Reshaping a minibinder for a Porphyromonas DUF2693 protein

The target is a DUF2693 domain-containing protein from Porphyromonas, possibly just one domain of it. Its site is mostly helical, with aliphatic and aromatic side chains set among serines and basic residues.

Target sequence: MSKTNRIRLSEVMSKAWYLFRTYGTTFSNALKRAWAWFKLRTQMQAGVVEFWFTKSDGTQRQAFGTLRSDLIGEVKGGERKHYEHLQTYWDTEKQDFRCFKLINLAI

The 77-residue starting binder, our first lead: MKIDDKLIEKIKKLYENKDYAELLKIFFEEFSMEEIIEIYDYGDKKYGSSSDEQAKFMKDFKDMYDKAAEEGIYDLN

The two are predicted to dock like this:
């Protein structure tokens, strides 16, 4: 419990600070989005998760994604960069890696 | 837990007195993430969402957190 809570708080607060600074939102909104992201990432590490995010054109996209290594298919190309504003996931329908902006995750 | 003016004033006084160890302890050990979000939402509504005070508080909180993680008090691992 306390160790898990410390891990949650530390990572969530760090991400919330990033979103707060980057997008000029209220800190409470940044924290809500960071928490939603943390929960989604944790769930994707355990299996395939259905979630939604807003695309650049303003429309919502439904996705089925995972980060569990045994569910990830053939990896194309080389090493991928990790960007602080993006979450990369294996899209089980598209059978390829996709990403979304953390600020655009539907909550 | 009850999110109210009394709790917010307690948190504010801990911050003003630079009692960062106690502040981190209650956030890390006594509140769920949902409660922490409610605390910040309540504070945003009471004190305004973009105030210089809020920005300073959030920077100081991040610095407190980074220091505690460095010292191993609230390790990420």
């Amino acid at each position: 419990m306390s160790k898990t809570n410390r891990i949650r708080l530390s990572e969530v607060m760090s991400k919330a600070w990033y979103l707060f600074r980057t997008y000029g939102t209220t800190f409470s909104n940044a924290l809500k989005r960071a928490w939603a992201w943390f929960k989604l990432r944790t769930q994707m590490q355990a299996g395939v998760v259905e979630f939604w995010f807003t695309k650049s054109d303003g429309t919502q996209r439904q996705a089925f994604g995972t980060l569990r290594s045994d569910l990830i298919g053939e990896v194309k190309g080389g090493e991928r960069k990790h960007y602080e504003h993006l979450q990369t996931y294996w899209d089980t329908e598209k059978q390829d890696f996709r990403c979304f902006k953390l600020i655009n995750l539907a909550i | 837990m009850k999110i109210d003016d009394k709790l917010i004033e307690k948190i504010k006084k801990l911050y003003e007195n630079k009692d960062y160890a106690e502040l981190l302890k209650i956030f890390f050990e006594e509140f769920s993430m949902e409660e922490i979000i409610e605390i910040y939402d309540y504070g945003d509504k009471k004190y305004g969402s973009s105030s210089d005070e809020q920005a300073k508080f959030m920077k100081d909180f991040k610095d407190m957190y980074d220091k505690a993680a460095e010292e191993g008090i609230y390790d990420l691992n």

Nothing here is measured: the structures are predictions, and every effect on binding is a judgment drawn from how the model rates the interface.

The first design is S50→T + Y65→F. The binder's S50 sits in a loop without lasting target contact, while Y65, on helix 4, rests against target S10. The pair is predicted to improve binding and becomes the current lead. T50 stays free, and F65 touches target L9, S10 and M13. Shedding a hydroxyl may suit this largely greasy patch, though neither swap is tested alone.

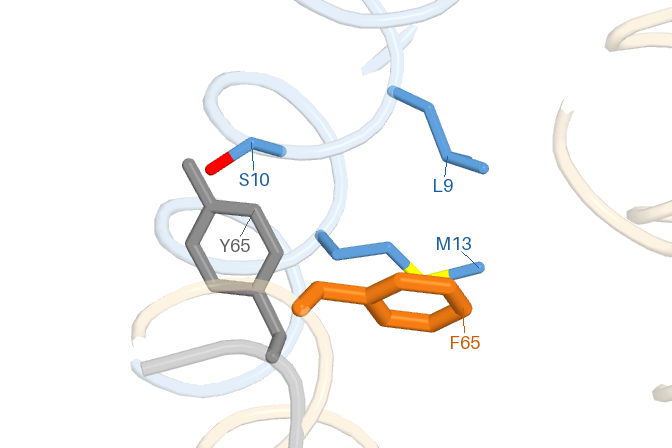
Y65→F beside target L9, S10 and M13, with the old side chain in gray, the new one in orange and target residues in blue. Dashes in these pictures mark polar contacts in a single prediction; the description keeps to bonds found in a majority of the models.

Next comes E29→P + M33→L. E29, on helix 2, touches target M1, and M33, on helix 3, nestles among target L9, V12, L31 and W35. Predicted binding is sharply reduced. The model cannot place the binder reliably. Proline may disrupt the helix, or branched leucine may fit poorly where methionine lay.

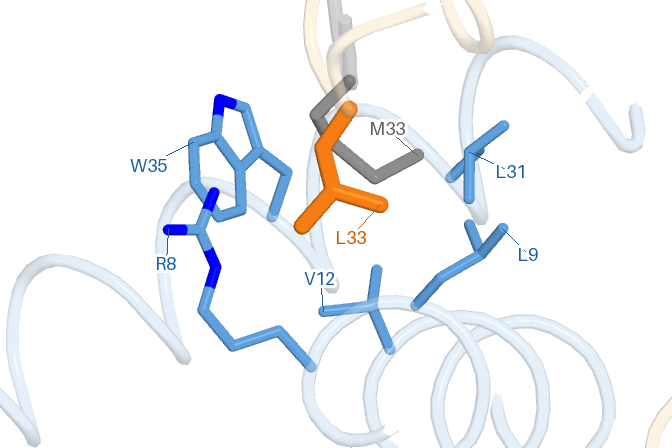
M33→L among target R8, L9, V12, L31 and W35.

F28→A removes a helix 2 ring that lies against target R6 and L9. Predicted binding is essentially unchanged, and the swap is not kept. Alanine loses that packing but retains a backbone hydrogen bond to target N5, suggesting that the ring adds little.

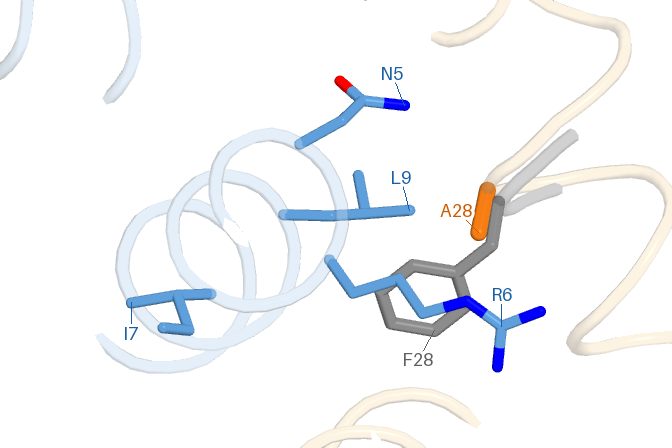
F28→A near target N5, R6, I7 and L9.

F57→A trims a helix 4 residue with no sustained target contact. It is expected to enhance affinity and joins the current lead. Alanine does not engage the target either, so the contacts offer no explanation.

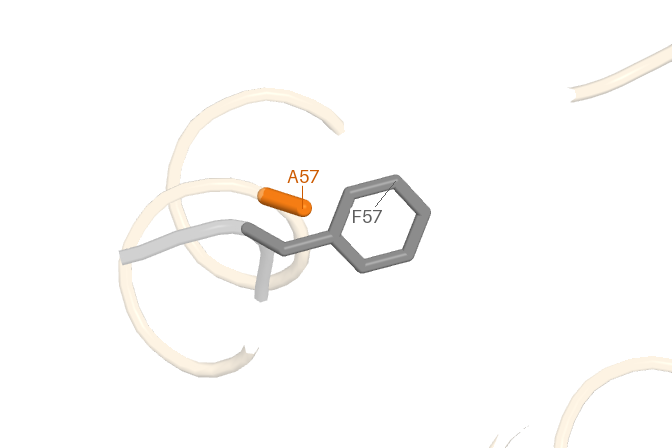
F57→A, with no target residue near enough to draw.

K59→E + D66→G alters two helix 4 residues: K59 leans on target W17, and D66 hydrogen-bonds to target S10 and S14. The result is a predicted loss. E59 still reaches the tryptophan, but G66 only grazes target S10. The missing hydrogen bonds and glycine's flexibility are plausible causes, though the charge reversal may contribute.

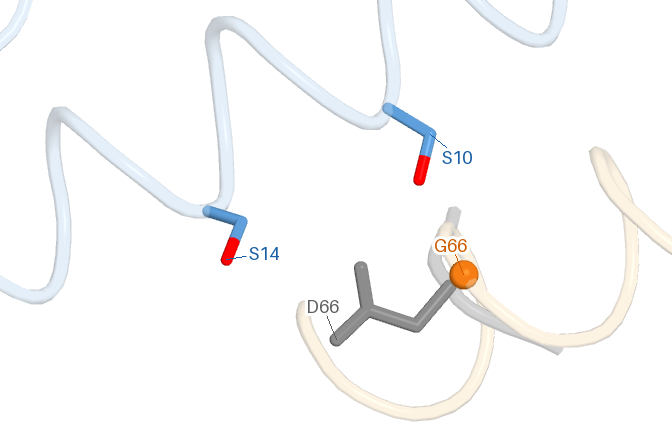
D66→G beside target S10 and S14.

F65→M replaces the ring covering target L9, S10 and M13 with a flexible chain. This is predicted to impair binding. Methionine touches the same residues, but the binder shifts, parting its M33 from target L31 and its Y40 from target M13. Those losses may outweigh new packing by binder M58 and F61.

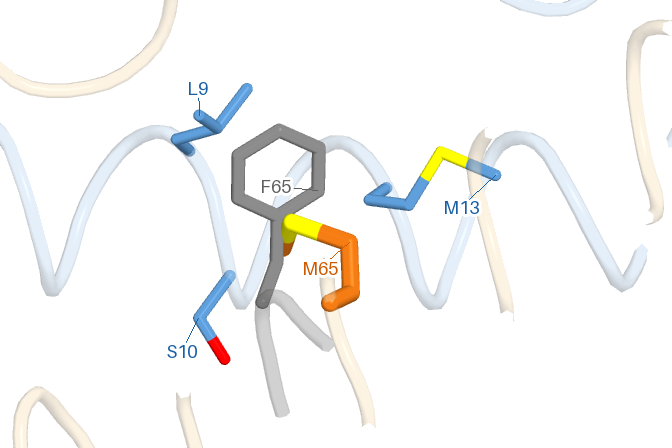
F65→M against target L9, S10 and M13.

Y40→W enlarges a helix 3 ring that contacts target M13, F27, S28 and L31. Predicted binding is reduced. Tryptophan keeps the other partners but loses target M13, perhaps because the larger ring cannot settle at the same angle.

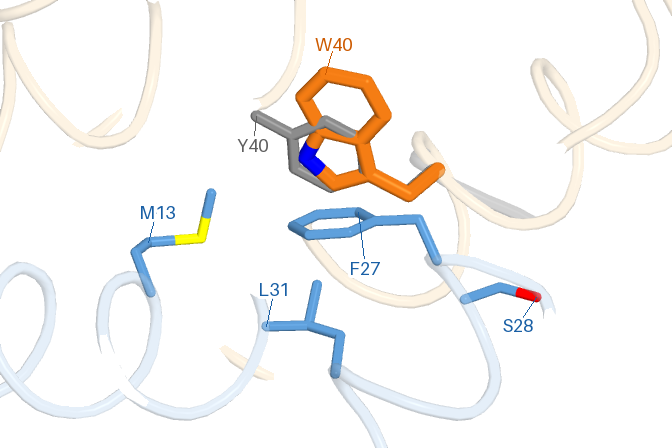
Y40→W with target M13, F27, S28 and L31.

D44→M changes the helix 3 aspartate that hydrogen-bonds to both the backbone and side chain of target S28. The predicted loss is large. Methionine finds no lasting partner, and binder Y40 and D41 also stop packing against that serine. The short carboxylate probably pins this end of the helix in a way a greasy chain cannot.

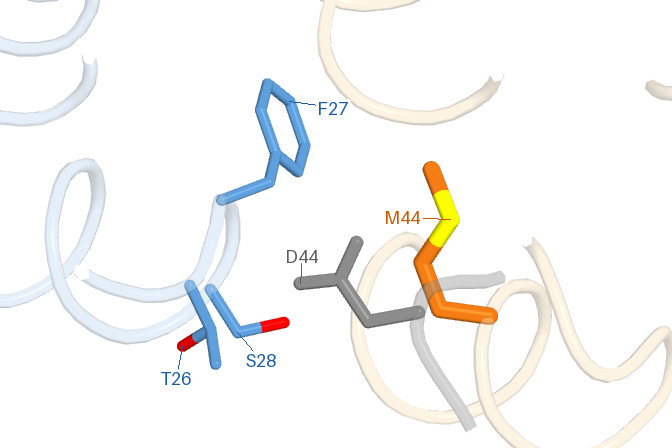
D44→M near target T26, F27 and S28.

In F27→E + D44→N, binder F27 on helix 2 starts out just brushing target L9, while D44 holds target S28. The design is expected to reduce affinity greatly. No dependable bound arrangement emerges. Neutral asparagine may accept hydrogen bonds less well, or the new glutamate may unsettle the binder's fold.

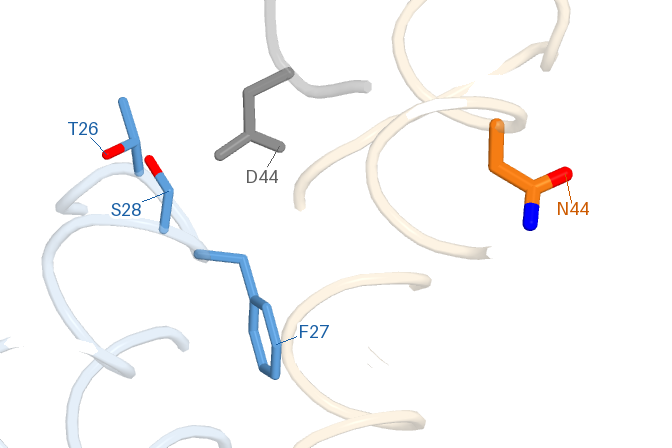
D44→N by target T26, F27 and S28, with the variant overlaid on the earlier design's pose.

M33→Y + D44→Q changes both the methionine lodged among target L9, V12, L31 and W35 and the partner of target S28. Predicted binding falls steeply. The binder's placement is again uncertain. Tyrosine could crowd the hydrophobic patch and glutamine could overreach the serine, but their effects cannot be separated.

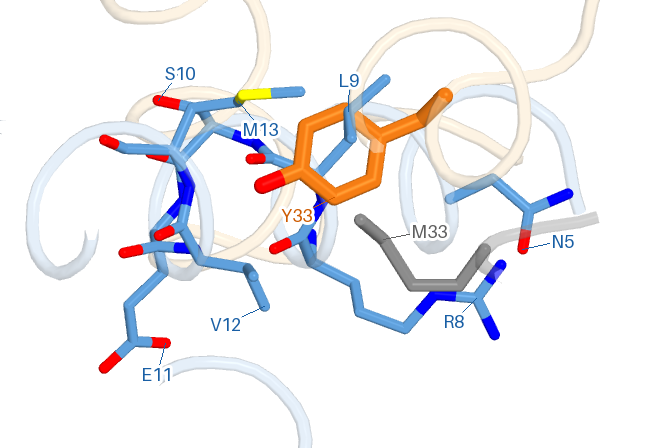
M33→Y overlaid on the earlier design's pose, near target residues including L9, V12 and M13.

A68→S + I73→D involves a helix 4 residue and a loop residue, each skimming target R6. Together they are predicted to impair binding. S68 remains marginal and D73 gains a salt bridge to that arginine, yet binder D41 loses its hydrogen bond and packing with target S28. A new charge pair at the edge may not repay a disturbance elsewhere.

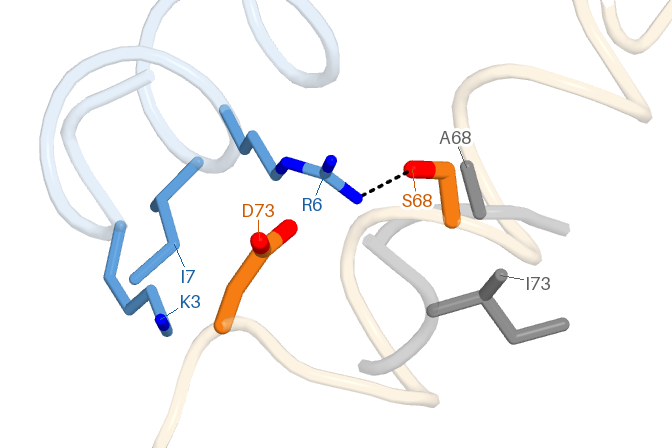
A68→S + I73→D near target K3, R6 and I7, with the old binder overlaid on the new pose.

With K62→M + Y74→F, the outgoing residues are a helix 4 lysine lying on target S14 and W17 and a loop tyrosine grazing target R6. A large predicted loss follows. M62 now meets target M13 and W17, while F74 makes only glancing contacts. Binder Y40 leaves target M13 and binder D41 leaves target S28, so helix 3 may be seated less well.

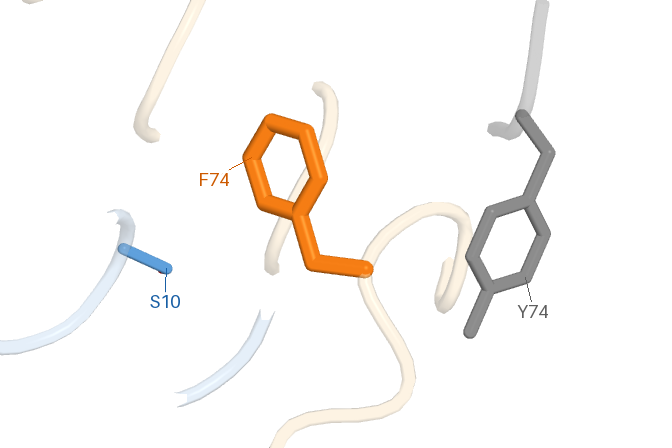
Y74→F near target S10, with the old binder overlaid on the new pose.

K59→R + A69→I enlarges two helix 4 residues, the first resting on target W17 and the second just reaching target R6 and S10. Predicted binding is much reduced. The model settles on no trustworthy complex. Isoleucine may be too bulky for alanine's space, although arginine cannot be ruled out.

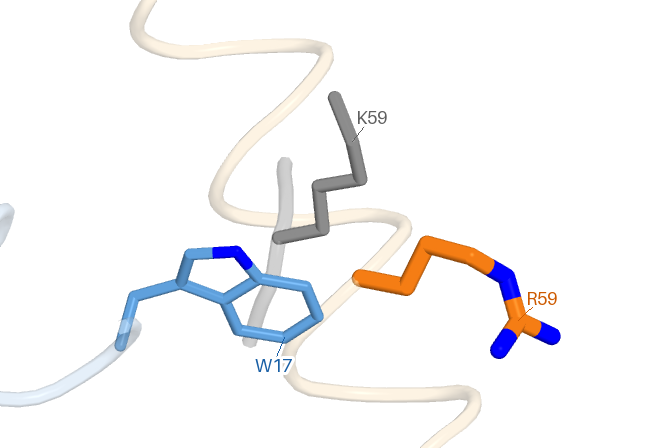
K59→R beside target W17.

A69→E + Y74→F revisits two light contacts, A69 with target R6 and S10 and Y74 with target R6. This is expected to reduce affinity substantially. E69 hydrogen-bonds to target S10, but the binder moves and its D66 loses that same serine, while F74 stays peripheral. The new bond seems to displace an existing one.

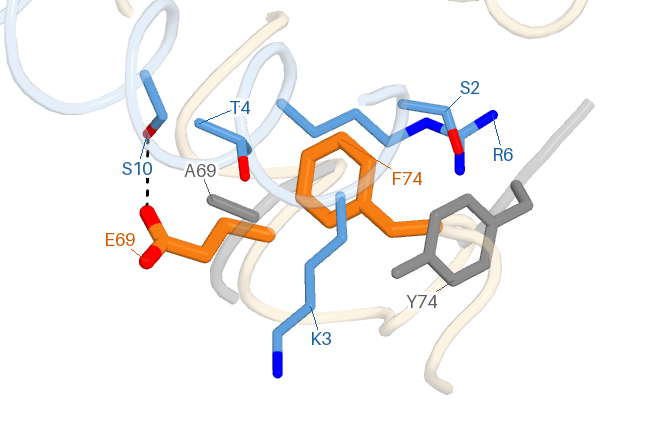
A69→E + Y74→F with target S2, K3, T4, R6 and S10.

S49→F + F65→Y alters a loop serine touching target T26 and the ring over target L9, S10 and M13. The pair is predicted to impair binding severely. F49 loses the threonine, while Y65 keeps all of phenylalanine's partners. The cost could come from the lost loop contact or from a hydroxyl in greasy surroundings.

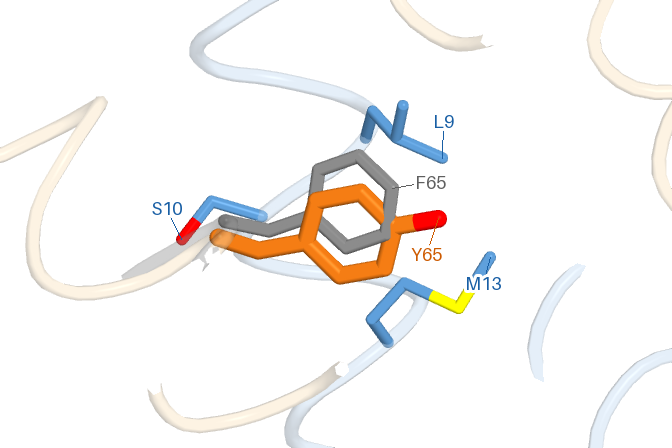
F65→Y against target L9, S10 and M13.

F28→A + L76→I removes the ring lying on target R6 and L9 and changes a loop leucine with no regular target partner. Predicted binding is improved, making this the current lead. A28 touches target M1 and makes a backbone hydrogen bond to target N5, while I76 stays off the target. F28→A alone was neutral earlier, so the gain may depend on I76 or on the A57 adopted since.

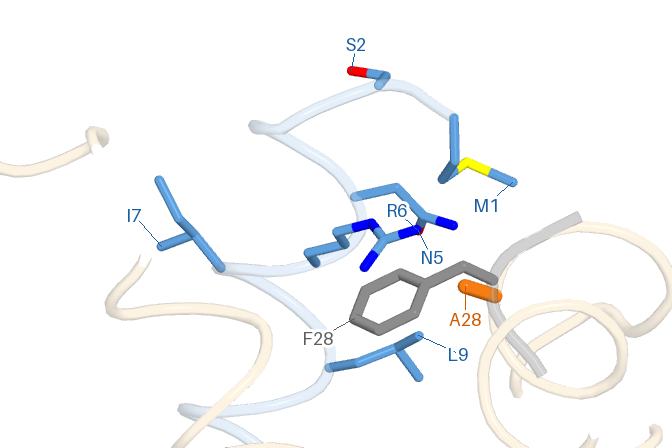
F28→A among target M1, S2, N5, R6, I7 and L9.

A28→F + F65→Y restores two starting residues, replacing the alanine beside target M1 and N5 and the phenylalanine on target L9, S10 and M13. It brings a large predicted loss. F28 reaches target L9 and Y65 keeps the same partners, but binder Y40 loses target L31 and binder D66 loses its bond to target S14. Tyrosine at 65 is again a suspect, though never tested alone.

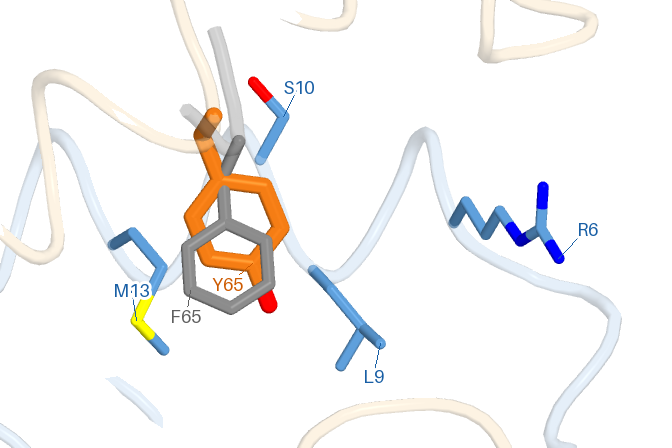
F65→Y beside target R6, L9, S10 and M13.

Y42→R + F65→M changes a helix 3 tyrosine without persistent target contact, along with the ring on target L9, S10 and M13. The design is expected to enhance affinity and takes over as the current lead. R42 stays clear and M65 keeps the ring's partners. Elsewhere, binder E29 gains a salt bridge to target R6, binder A28 packs against that arginine and binder E34 against target W35, while binder M58 leaves target W17. Since F65→M alone was a predicted loss, its effect probably depends on R42 or the intervening swaps.

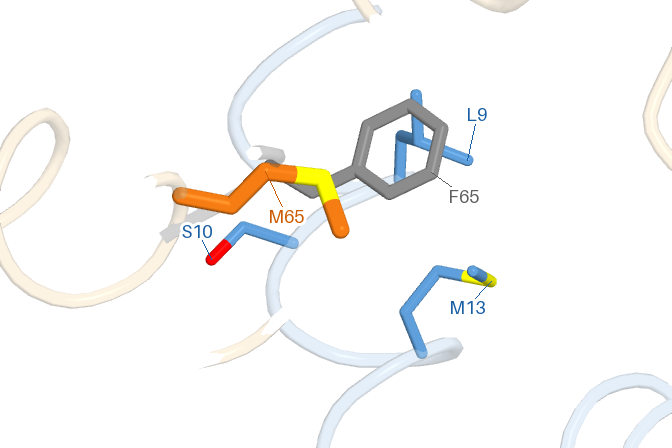
F65→M with target L9, S10 and M13.

That design is the best overall, with predicted binding far better than at the start and a confidently modelled interface. It carries F28→A + Y42→R + S50→T + F57→A + Y65→M + L76→I.

Final sequence: MKIDDKLIEKIKKLYENKDYAELLKIFAEEFSMEEIIEIYDRGDKKYGSTSDEQAKAMKDFKDMMDKAAEEGIYDIN

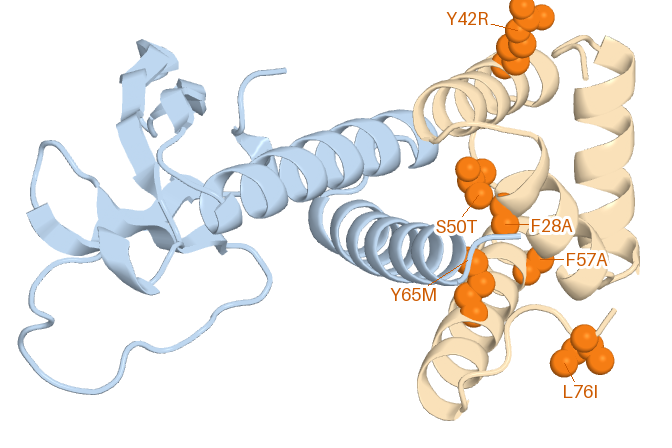
The final complex, with the target in pale blue, the binder in pale orange and side chains changed from the start as orange spheres.

For this target, the predictions favor a hydrophobic face on helices 3 and 4, held by well-placed polar groups. Binder M33 and I37 supply aliphatic chains around target L31 and W35, and binder Y40 spans target M13, F27, S28 and L31. Binder position 65 does best with a nonpolar chain, phenylalanine or methionine depending on context, and the long stems of binder K59 and K62 lie on target W17. Acidic residues secure the edges: binder D44 to target S28, the best-supported anchor, along with binder D66 to target S10 and binder E29 to target R6.

The predictions disfavor replacing binder D44 or enlarging Y40 to tryptophan. Paired swaps also argue, less firmly, against changing M33, putting proline or glycine in the helices, adding bulk at 49 or 69, or using tyrosine at 65. Positions off the interface, such as 57, deserve a look, and a new hydrogen bond or salt bridge needs weighing against whatever contacts it displaces.